The target is a BadM/Rrf2 family transcriptional regulator from Verrucomicrobiota, possibly a single domain of it: MQLTTHSDYALRLLIYLTSHSTRKVSTREVADAYGISLNHLTKVAKSLTKAGWLLAARGGGGGLTLAPHTREARVGEIVRYTEYTCDVAECFDAKANTCPITSVCRLKPLLYRAQKAFFDVLDTATIEDIARNPGELNAIFESPRPKQKVRAK

The starting design is a 92-residue minibinder: GEEDKELSPKELEKYIKRFRELMKERINRAPKDDEKVPEYEKALVKFMILARQSKKMRRVLKRLIRIAEKVKNDDEAIEEFLEEFDKIVQEQ

Predicted complex (target, then binder):
Amino acid sequence: MQLTTHSDYALRLLIYLTSHSTRKVSTREVADAYGISLNHLTKVAKSLTKAGWLLAARGGGGGLTLAPHTREARVGEIVRYTEYTCDVAECFDAKANTCPITSVCRLKPLLYRAQKAFFDVLDTATIEDIARNPGELNAIFESPRPKQKVRAK
Amino acid sequence: GEEDKELSPKELEKYIKRFRELMKERINRAPKDDEKVPEYEKALVKFMILARQSKKMRRVLKRLIRIAEKVKNDDEAIEEFLEEFDKIVQEQ
């Protein structure tokens, strides 16, 4: 199982902002620090702002800060929001389900237990917990980074 | 209604934290059927977002806390409460 890029970038953005909480931070700064797509990170930032986890400055080129409650948000809360569906199988969504054996399926209960275990682990940690000491993170971000290479076939 | 006093941001976060704790405890205890747990957990996240954004939902938050505190030891009452909670959130 792999989290979507959207969820991955959301968590990275929150970690970066947690380690730089004394100032506003642009999405470009964060994209450059991680070497990731600015366009995708901008969409992530808009989504997190809509949910109330980020505060965005008015106007073009505005910076981001965390909303006051965001440091104490559980990692699982973020992932539940950013993964528009947390269903591990089609049959968990009654509207989209095409599986004919849903009412008697023995696999479905097993998959629910696995999904619950995944989120139970993510719920043990806050955004503050997964953001390392800001001094340690800043030293990493300020170190020279090798360029990401286009992977050959 | 019963309590129309506007909450400060700090007071609101205390209520939301209390509600999250109460709901996680009820969700983990009550459902006989594992498939409903993920639905209630998603509804909880959505509700906490709505409570920060709406005075109407802040009044609902206070009411739900009082109900959640009363239904702590009766599995059938807890399940009925969780179903009502989910319905409230889905109607938003």
């Amino acid at each position: 199982m792999q989290l979507t890029t959207h969820s991955d970038y959301a968590l990275r953005l929150l970690i970066y902002l947690t380690s730089h909480s004394t100032r506003k931070v642009s999405t470009r700064e964060v994209a450059d620090a991680y070497g990731i797509s600015l366009n995708h990170l901008t969409k992530v930032a808009k989504s997190l702002t809509k949910a109330g986890w980020l505060l965005a400055a008015r106007g073009g080129g505005g910076g981001l800060t965390l909303a006051p409650h965001t440091r104490e948000a559980r990692v699982g809360e973020i992932v539940r929001y950013t993964e528009y569906t947390c269903d591990v199988a089609e049959c968990f969504d009654a509207k989209a389900n095409t599986c004919p054996i849903t009412s008697v399926c023995r696999l479905k209960p097993l998959l629910y237990r696995a999904q619950k275990a995944f989120f139970d682990v993510l719920d043990t940690a806050t955004i503050e917990d997964i953001a390392r000491n800001p001094g340690e993170l800043n030293a990493i971000f300020e170190s020279p980074r090798p360029k990401q290479k286009v992977r050959a076939k | 209604g019963e309590e129309d006093k506007e909450l400060s941001p700090k007071e609101l976060e205390k209520y939301i934290k209390r509600f999250r704790e109460l709901m996680k405890e009820r969700i983990n205890r009550a459902p006989k059927d594992d498939e409903k747990v993920p639905e209630y957990e998603k509804a909880l996240v959505k509700f906490m977002i709505l409570a920060r954004q709406s005075k109407k939902m802040r009044r609902v938050l206070k009411r739900l806390i009082r109900i959640a505190e009363k239904v702590k030891n009766d599995d059938e009452a807890i399940e009925e409460f969780l179903e009502e909670f989910d319905k409230i959130v889905q109607e938003q």

All structures and outcomes here are computed predictions, untested by experiment.

The site is largely helical. Target A51, W53 and Y81 form a nonpolar patch, E77, R80 and D123 offer charges, and Y112 and K116 provide further packing surface. The binder lays helix 2 across this site, while helix 1 supplies salt bridges. Each design is made from, and compared with, the best so far, called the baseline. Mutations always refer to the binder.

## Design 1: R20Y

Binder R20, in helix 1, forms a salt bridge with target E77 near the like charge of target R74. The R20Y variant is predicted to be a far weaker binder than the baseline. No reliable bound arrangement emerges, plausibly because tyrosine cannot replace the charge pair.

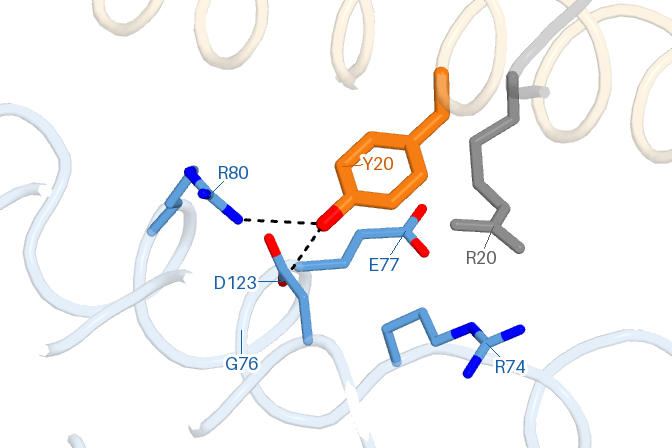
R20Y near target R74, E77 and R80, with the old side chain gray, the new one orange and target residues blue. Here and below, any dashes link polar atoms that lie close in one sampled model; the text follows the consensus of the predictions, so the two can differ.

## Design 2: Q53W

Binder Q53, in helix 2, hydrogen-bonds to the backbone of target K50. In the presence of Q53W, predicted binding appears greatly diminished. The binder's placement becomes uncertain; a bulky indole probably cannot reproduce the geometry of the slender amide.

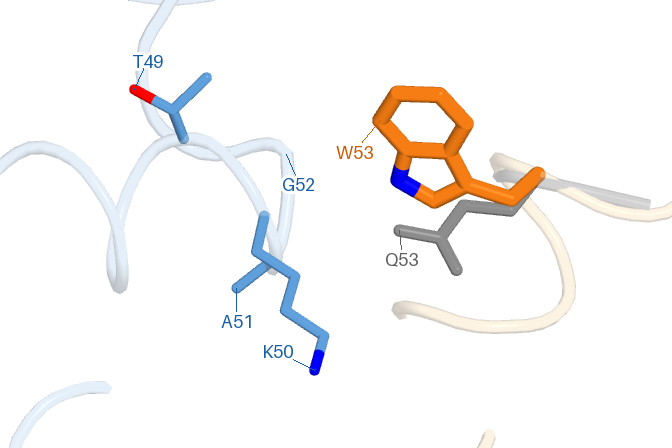
Q53W, overlaid on the baseline pose, beside target K50, A51 and G52.

## Design 3: I49T

Binder I49, in helix 2, rests against target A51, W53 and Y81. Set against the baseline, the I49T variant binds far more weakly in the prediction. It has no dependable docked position. Threonine is smaller and more polar, and likely covers this nonpolar patch poorly.

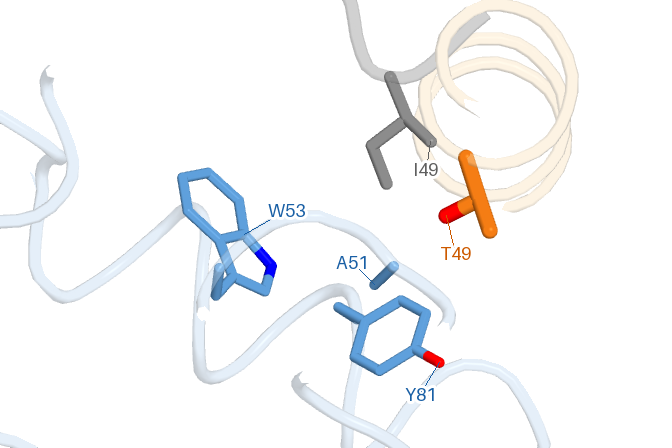
I49T with target A51, W53 and Y81.

## Design 4: R20M/K42Q/V45M/R52E

Binder R20 pairs with target E77. In helix 2, K42 grazes target R80, Y84 and C86, V45 lies against target E77 and R80, and R52 meets target H69. The variant is expected to bind far less tightly than the baseline. Its interface is unresolved, and the loss of R20's charge is only one possible cause.

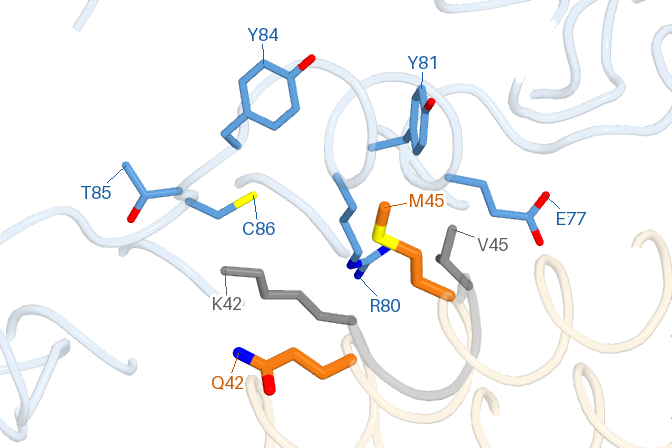
V45M and K42Q, overlaid on the baseline pose, near target E77, R80 and Y84.

## Design 5: R58Q

Binder R58, in helix 3, has no lasting contact with the target. With R58Q applied, predicted binding is enhanced. The glutamine makes no regular contact either, so the interface does not explain the gain. R58Q enters the baseline.

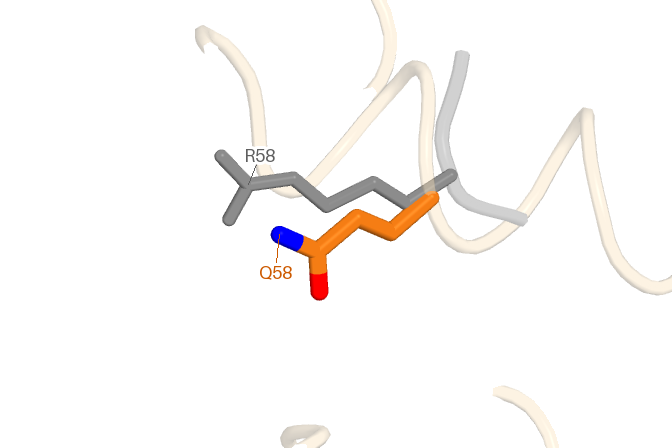
R58Q, with no target residue near enough to draw.

## Design 6: D34V/R52Y/Q53E

Along binder helix 2, D34 brushes target Y112, R52 meets target H69, and Q53 bonds to the backbone of target K50. This variant is computed to be a much weaker binder than the baseline. It cannot be placed reliably. Glutamate cannot donate a hydrogen bond as glutamine does, which may matter, but no mutation is isolated.

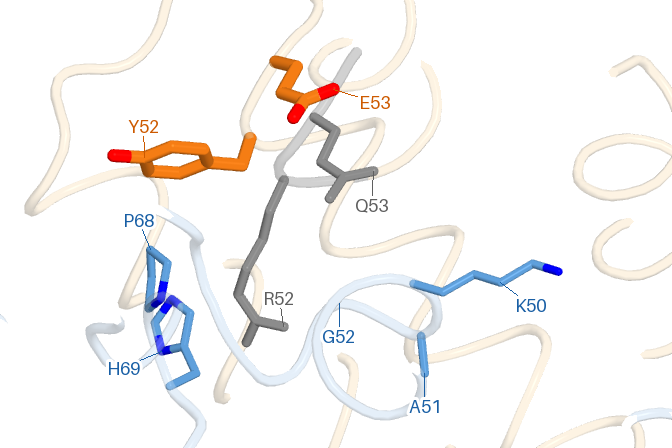
R52Y and Q53E near target K50 and H69.

## Design 7: R20K/E35T/I49F/R52F

Binder R20 and E35 form salt bridges with target E77 and K108 respectively, I49 covers the nonpolar patch, and R52 touches target H69. With these mutations present, modelled binding appears sharply diminished. The new contacts are uncertain. Phenylalanine may crowd the patch, and threonine gives up a charge pair.

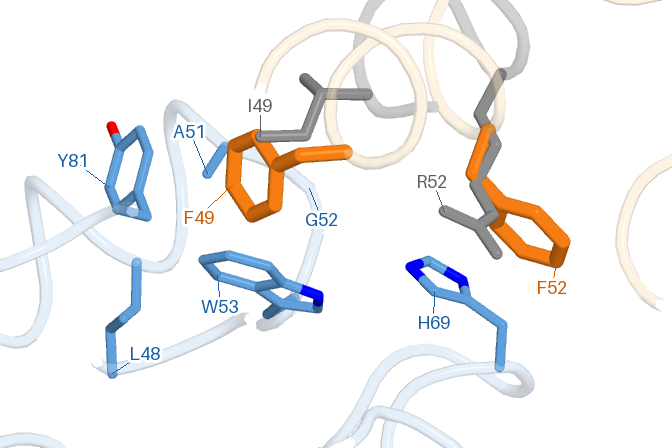
I49F and R52F, overlaid on the baseline pose, with target W53, H69 and Y81.

## Design 8: R20Y/R26L/D34E

Binder R20 leans on target R74 and pairs with target E77, R26 in helix 1 has no regular partner, and D34 skims target Y112. Compared with the baseline, the variant is predicted to bind far more weakly. No clear complex emerges. R20Y, damaging alone in design 1, is the likeliest cause.

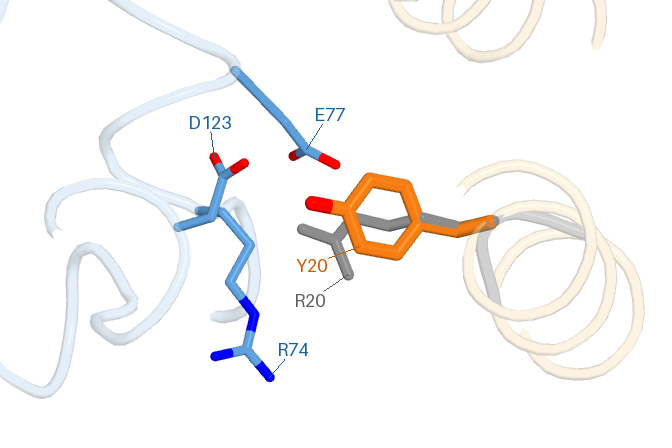
R20Y, overlaid on the baseline pose, near target R74, E77 and D123.

## Design 9: R20T/P38L/E41L/Q53I

Binder R20 and E41 pair with target E77 and R80 respectively, P38 sits against target Y112, and Q53 bonds to the backbone of target K50. By prediction, the variant should bind much less tightly than the baseline. Its position is undefined. Removing several polar links together is a plausible cause, though their shares cannot be separated.

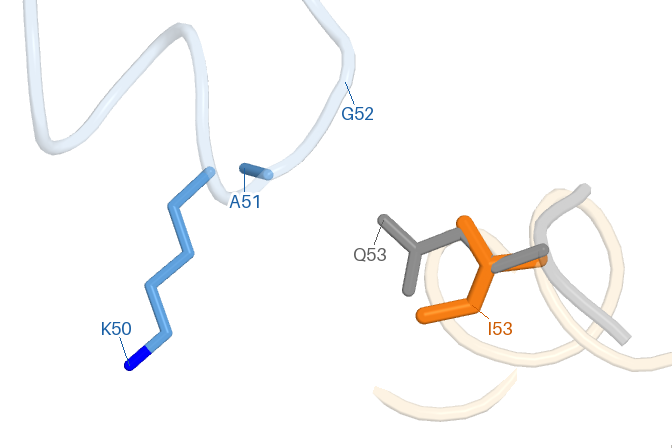
Q53I, overlaid on the baseline pose, beside target K50, A51 and G52.

## Design 10: P38L

Binder P38, in helix 2, contacts target Y112. With P38L applied alone, computed binding is enhanced. Leucine keeps that contact and also reaches target Q115 and K116, so broader packing is the likely benefit. Nearby, binder D34 gains a salt bridge with target R113, and binder E35 trades its bridge to target K108 for a hydrogen bond to target Y112. Binder V37 loses contact with target Y112, and binder K42 its bond to the backbone of target R80. P38L is carried forward, and the other mutations probably explain design 9.

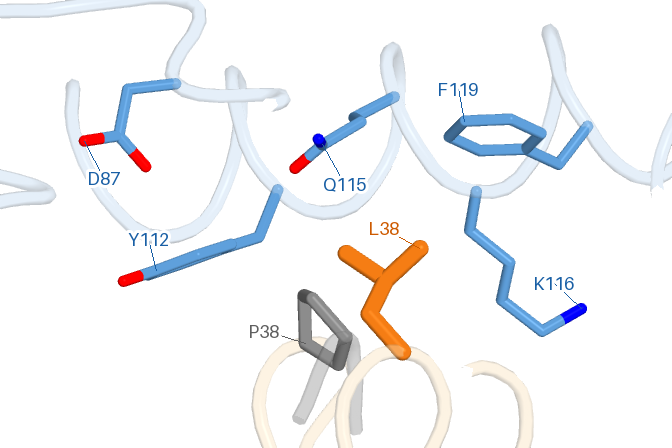
P38L with target Y112, Q115 and K116.

## Design 11: K14E/D34E/E35K/V60E

Binder D34 touches target Y112 and K116 and pairs with target R113, while E35 hydrogen-bonds to target Y112. Binder K14 (helix 1) and V60 (helix 3) lack regular target contacts. The variant is predicted to be a stronger binder than the baseline.

Binder E34 keeps the salt bridge and adds a hydrogen bond to the backbone of target R113, while K35 rests on target Y112 without the earlier bond. Target K116 gains a hydrogen bond with binder N28 and a salt bridge with binder E41, though binder R52 loses a hydrogen bond to target H69. Glutamate's longer reach may help, but the credit belongs to the set, and all four mutations are kept.

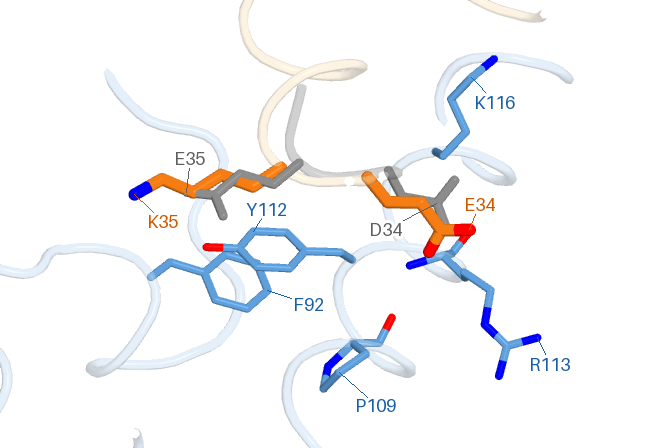
D34E and E35K near target Y112, R113 and K116.

## Design 12: N28E/V45L/I49F

Binder N28, in helix 1, bonds to target K116, V45 abuts target E77 and R80, and I49 occupies the nonpolar patch. In the presence of these mutations, predicted binding appears greatly diminished. No trustworthy arrangement is found. Enlarging two side chains a helical turn apart may prevent helix 2 from seating.

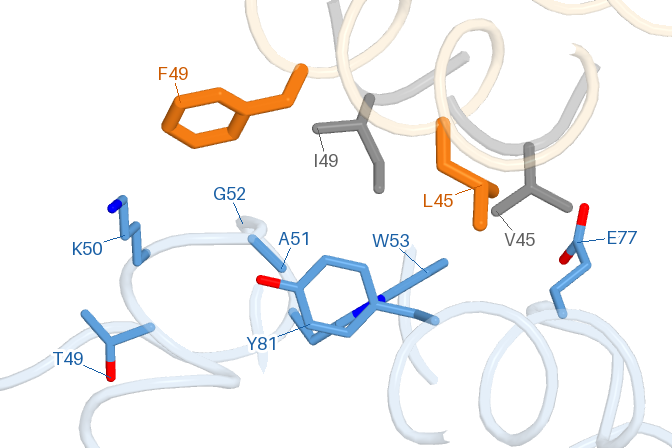
V45L and I49F with target A51, W53, E77 and Y81.

## Design 13: R20K/L38F/E41D/K42M

Binder R20 pairs with target E77, L38 contacts target Y112, Q115 and K116, E41 bridges target R80 and K116, and K42 grazes target R80, E83 and Y84. Against the baseline, the variant is modelled to bind more weakly.

Binder K20 retains the salt bridge and M42 lies against target R80 and Y84. However, F38 touches target Q115 and F119, leaving Y112 and K116, and the shorter D41 pairs only with target R80. Binder N28 also lets go of target K116, so disengagement from that lysine may explain the decline.

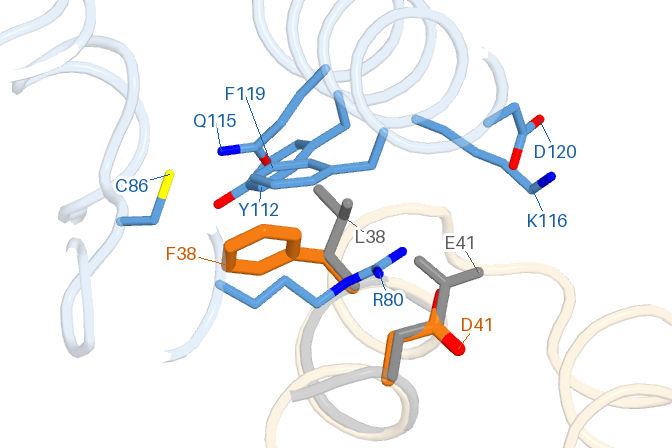
L38F and E41D near target R80, Q115, K116 and F119.

## Design 14: K35E/L38Y/V45D/V71I

Binder K35 and L38 share target Y112, with L38 also reaching target Q115 and K116. Binder V45 meets target E77 and R80, and V71, in a loop, has no stable target contact. The variant is expected to bind less tightly than the baseline.

Binder E35 still touches target Y112, but Y38 lies against target R80, C86, Q115 and F119. Binder D45 pairs with target R80 while sitting near the like charge of target E77, and binder E41 loses its bridge to target K116. Repulsion and displaced packing may outweigh the new pair.

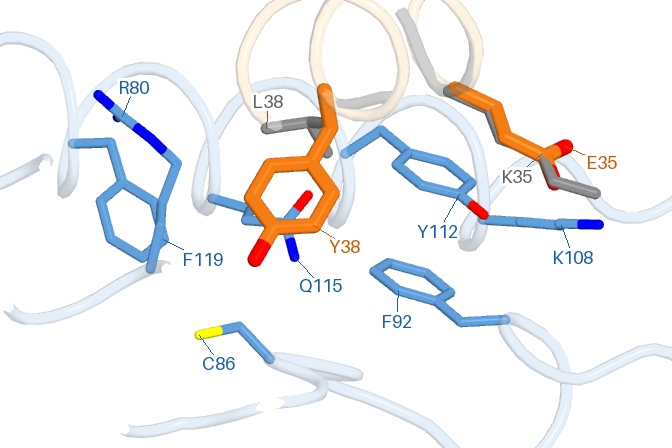
L38Y and K35E near target R80, Y112, Q115 and F119.

## Design 15: K62L

Binder K62, in helix 3, does not consistently touch the target. With K62L applied, predicted binding is roughly maintained. Leucine likewise finds no partner, and a new contact between binder E34 and target Y112 brings no evident benefit. The baseline is unchanged.

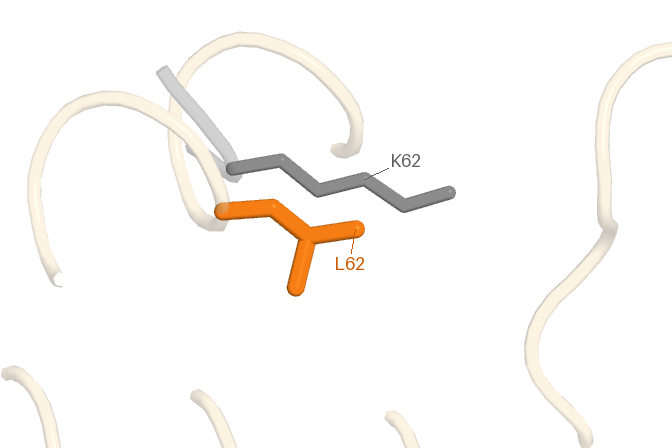
K62L, with no target residue within drawing range.

## Design 16: K10E

Binder K10, in helix 1, has no persistent target contact. The K10E variant is predicted to be essentially no different from the baseline in binding. Glutamate is similarly unengaged, which may be why the charge reversal is tolerated. It is not adopted.

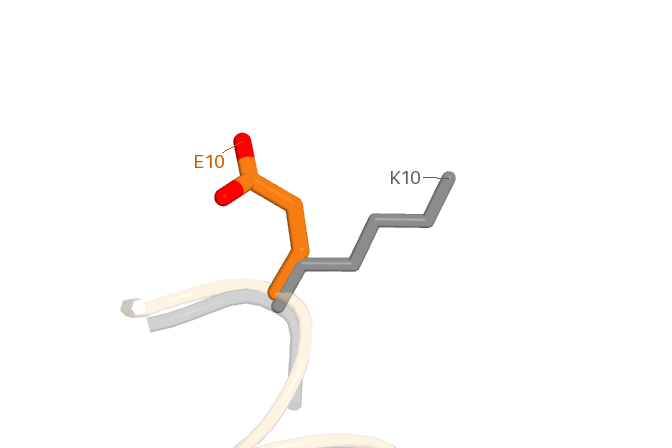
K10E, with no target residue close enough to show.

## Design 17: K10E/Y15K/D86Y

Binder K10 and Y15 in helix 1, and D86 in helix 4, all lack sustained target contacts. With these mutations present, computed binding appears enhanced. None of the new side chains engages the target steadily, but binder K17 gains a salt bridge with target E72, and binder E34 settles against target Y112. The effect is presumably indirect and, since K10E alone changes little, probably involves Y15K or D86Y. All three are kept.

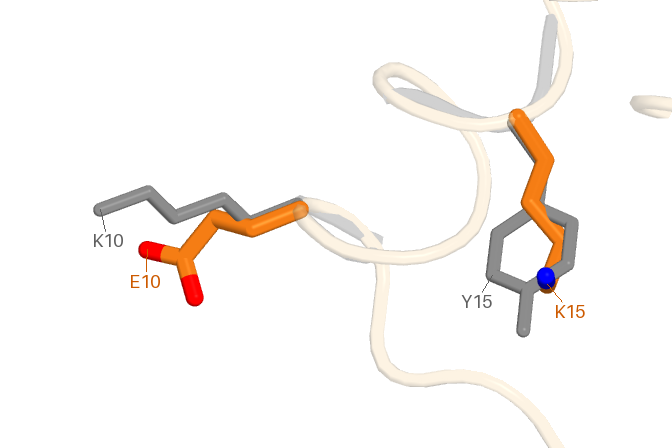
K10E and Y15K, with no target residue near enough to appear.

## What the target wants from a binder

Design 17 is the best overall, with a confidently modelled interface and far better predicted binding than the start. It carries K10E/K14E/Y15K/D34E/E35K/P38L/R58Q/V60E/D86Y: GEEDKELSPEELEEKIKRFRELMKERINRAPKDEKKVLEYEKALVKFMILARQSKKMQRELKRLIRIAEKVKNDDEAIEEFLEEFYKIVQEQ

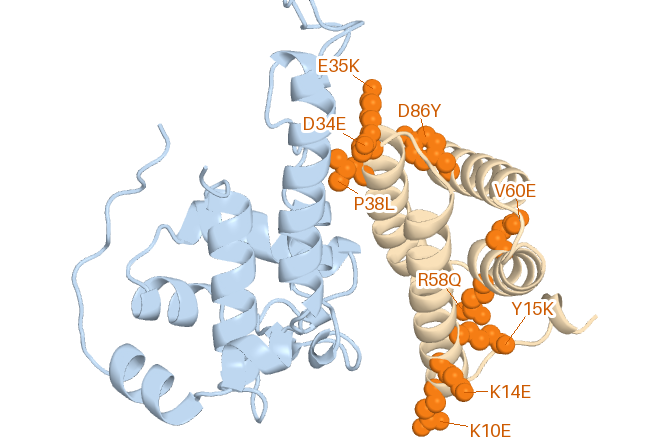
The final complex, with the target pale blue, the binder pale orange and side chains that differ from the start as orange spheres.

The predictions favor keeping three original binder residues: isoleucine at 49 on target A51, W53 and Y81, arginine at 20 opposite target E77, and glutamine at 53 for the backbone of target K50. They also favor leucine at 38, spanning target Y112, Q115 and K116. Single mutations support each choice.

Less directly, they favor glutamate at binder position 34 for target R113, glutamate at 41 between target R80 and K116, asparagine at 28 for target K116, and a compact valine at 45. Positions outside the interface can also help, for reasons the contacts leave unclear.

The predictions disfavor tyrosine at binder position 20, a small polar residue at 49 and a bulky one at 53. Aromatic rings at 38 or 49, larger or acidic residues at 45, and replacements of R52 also accompany weaker predicted binding, although these appear only in combinations.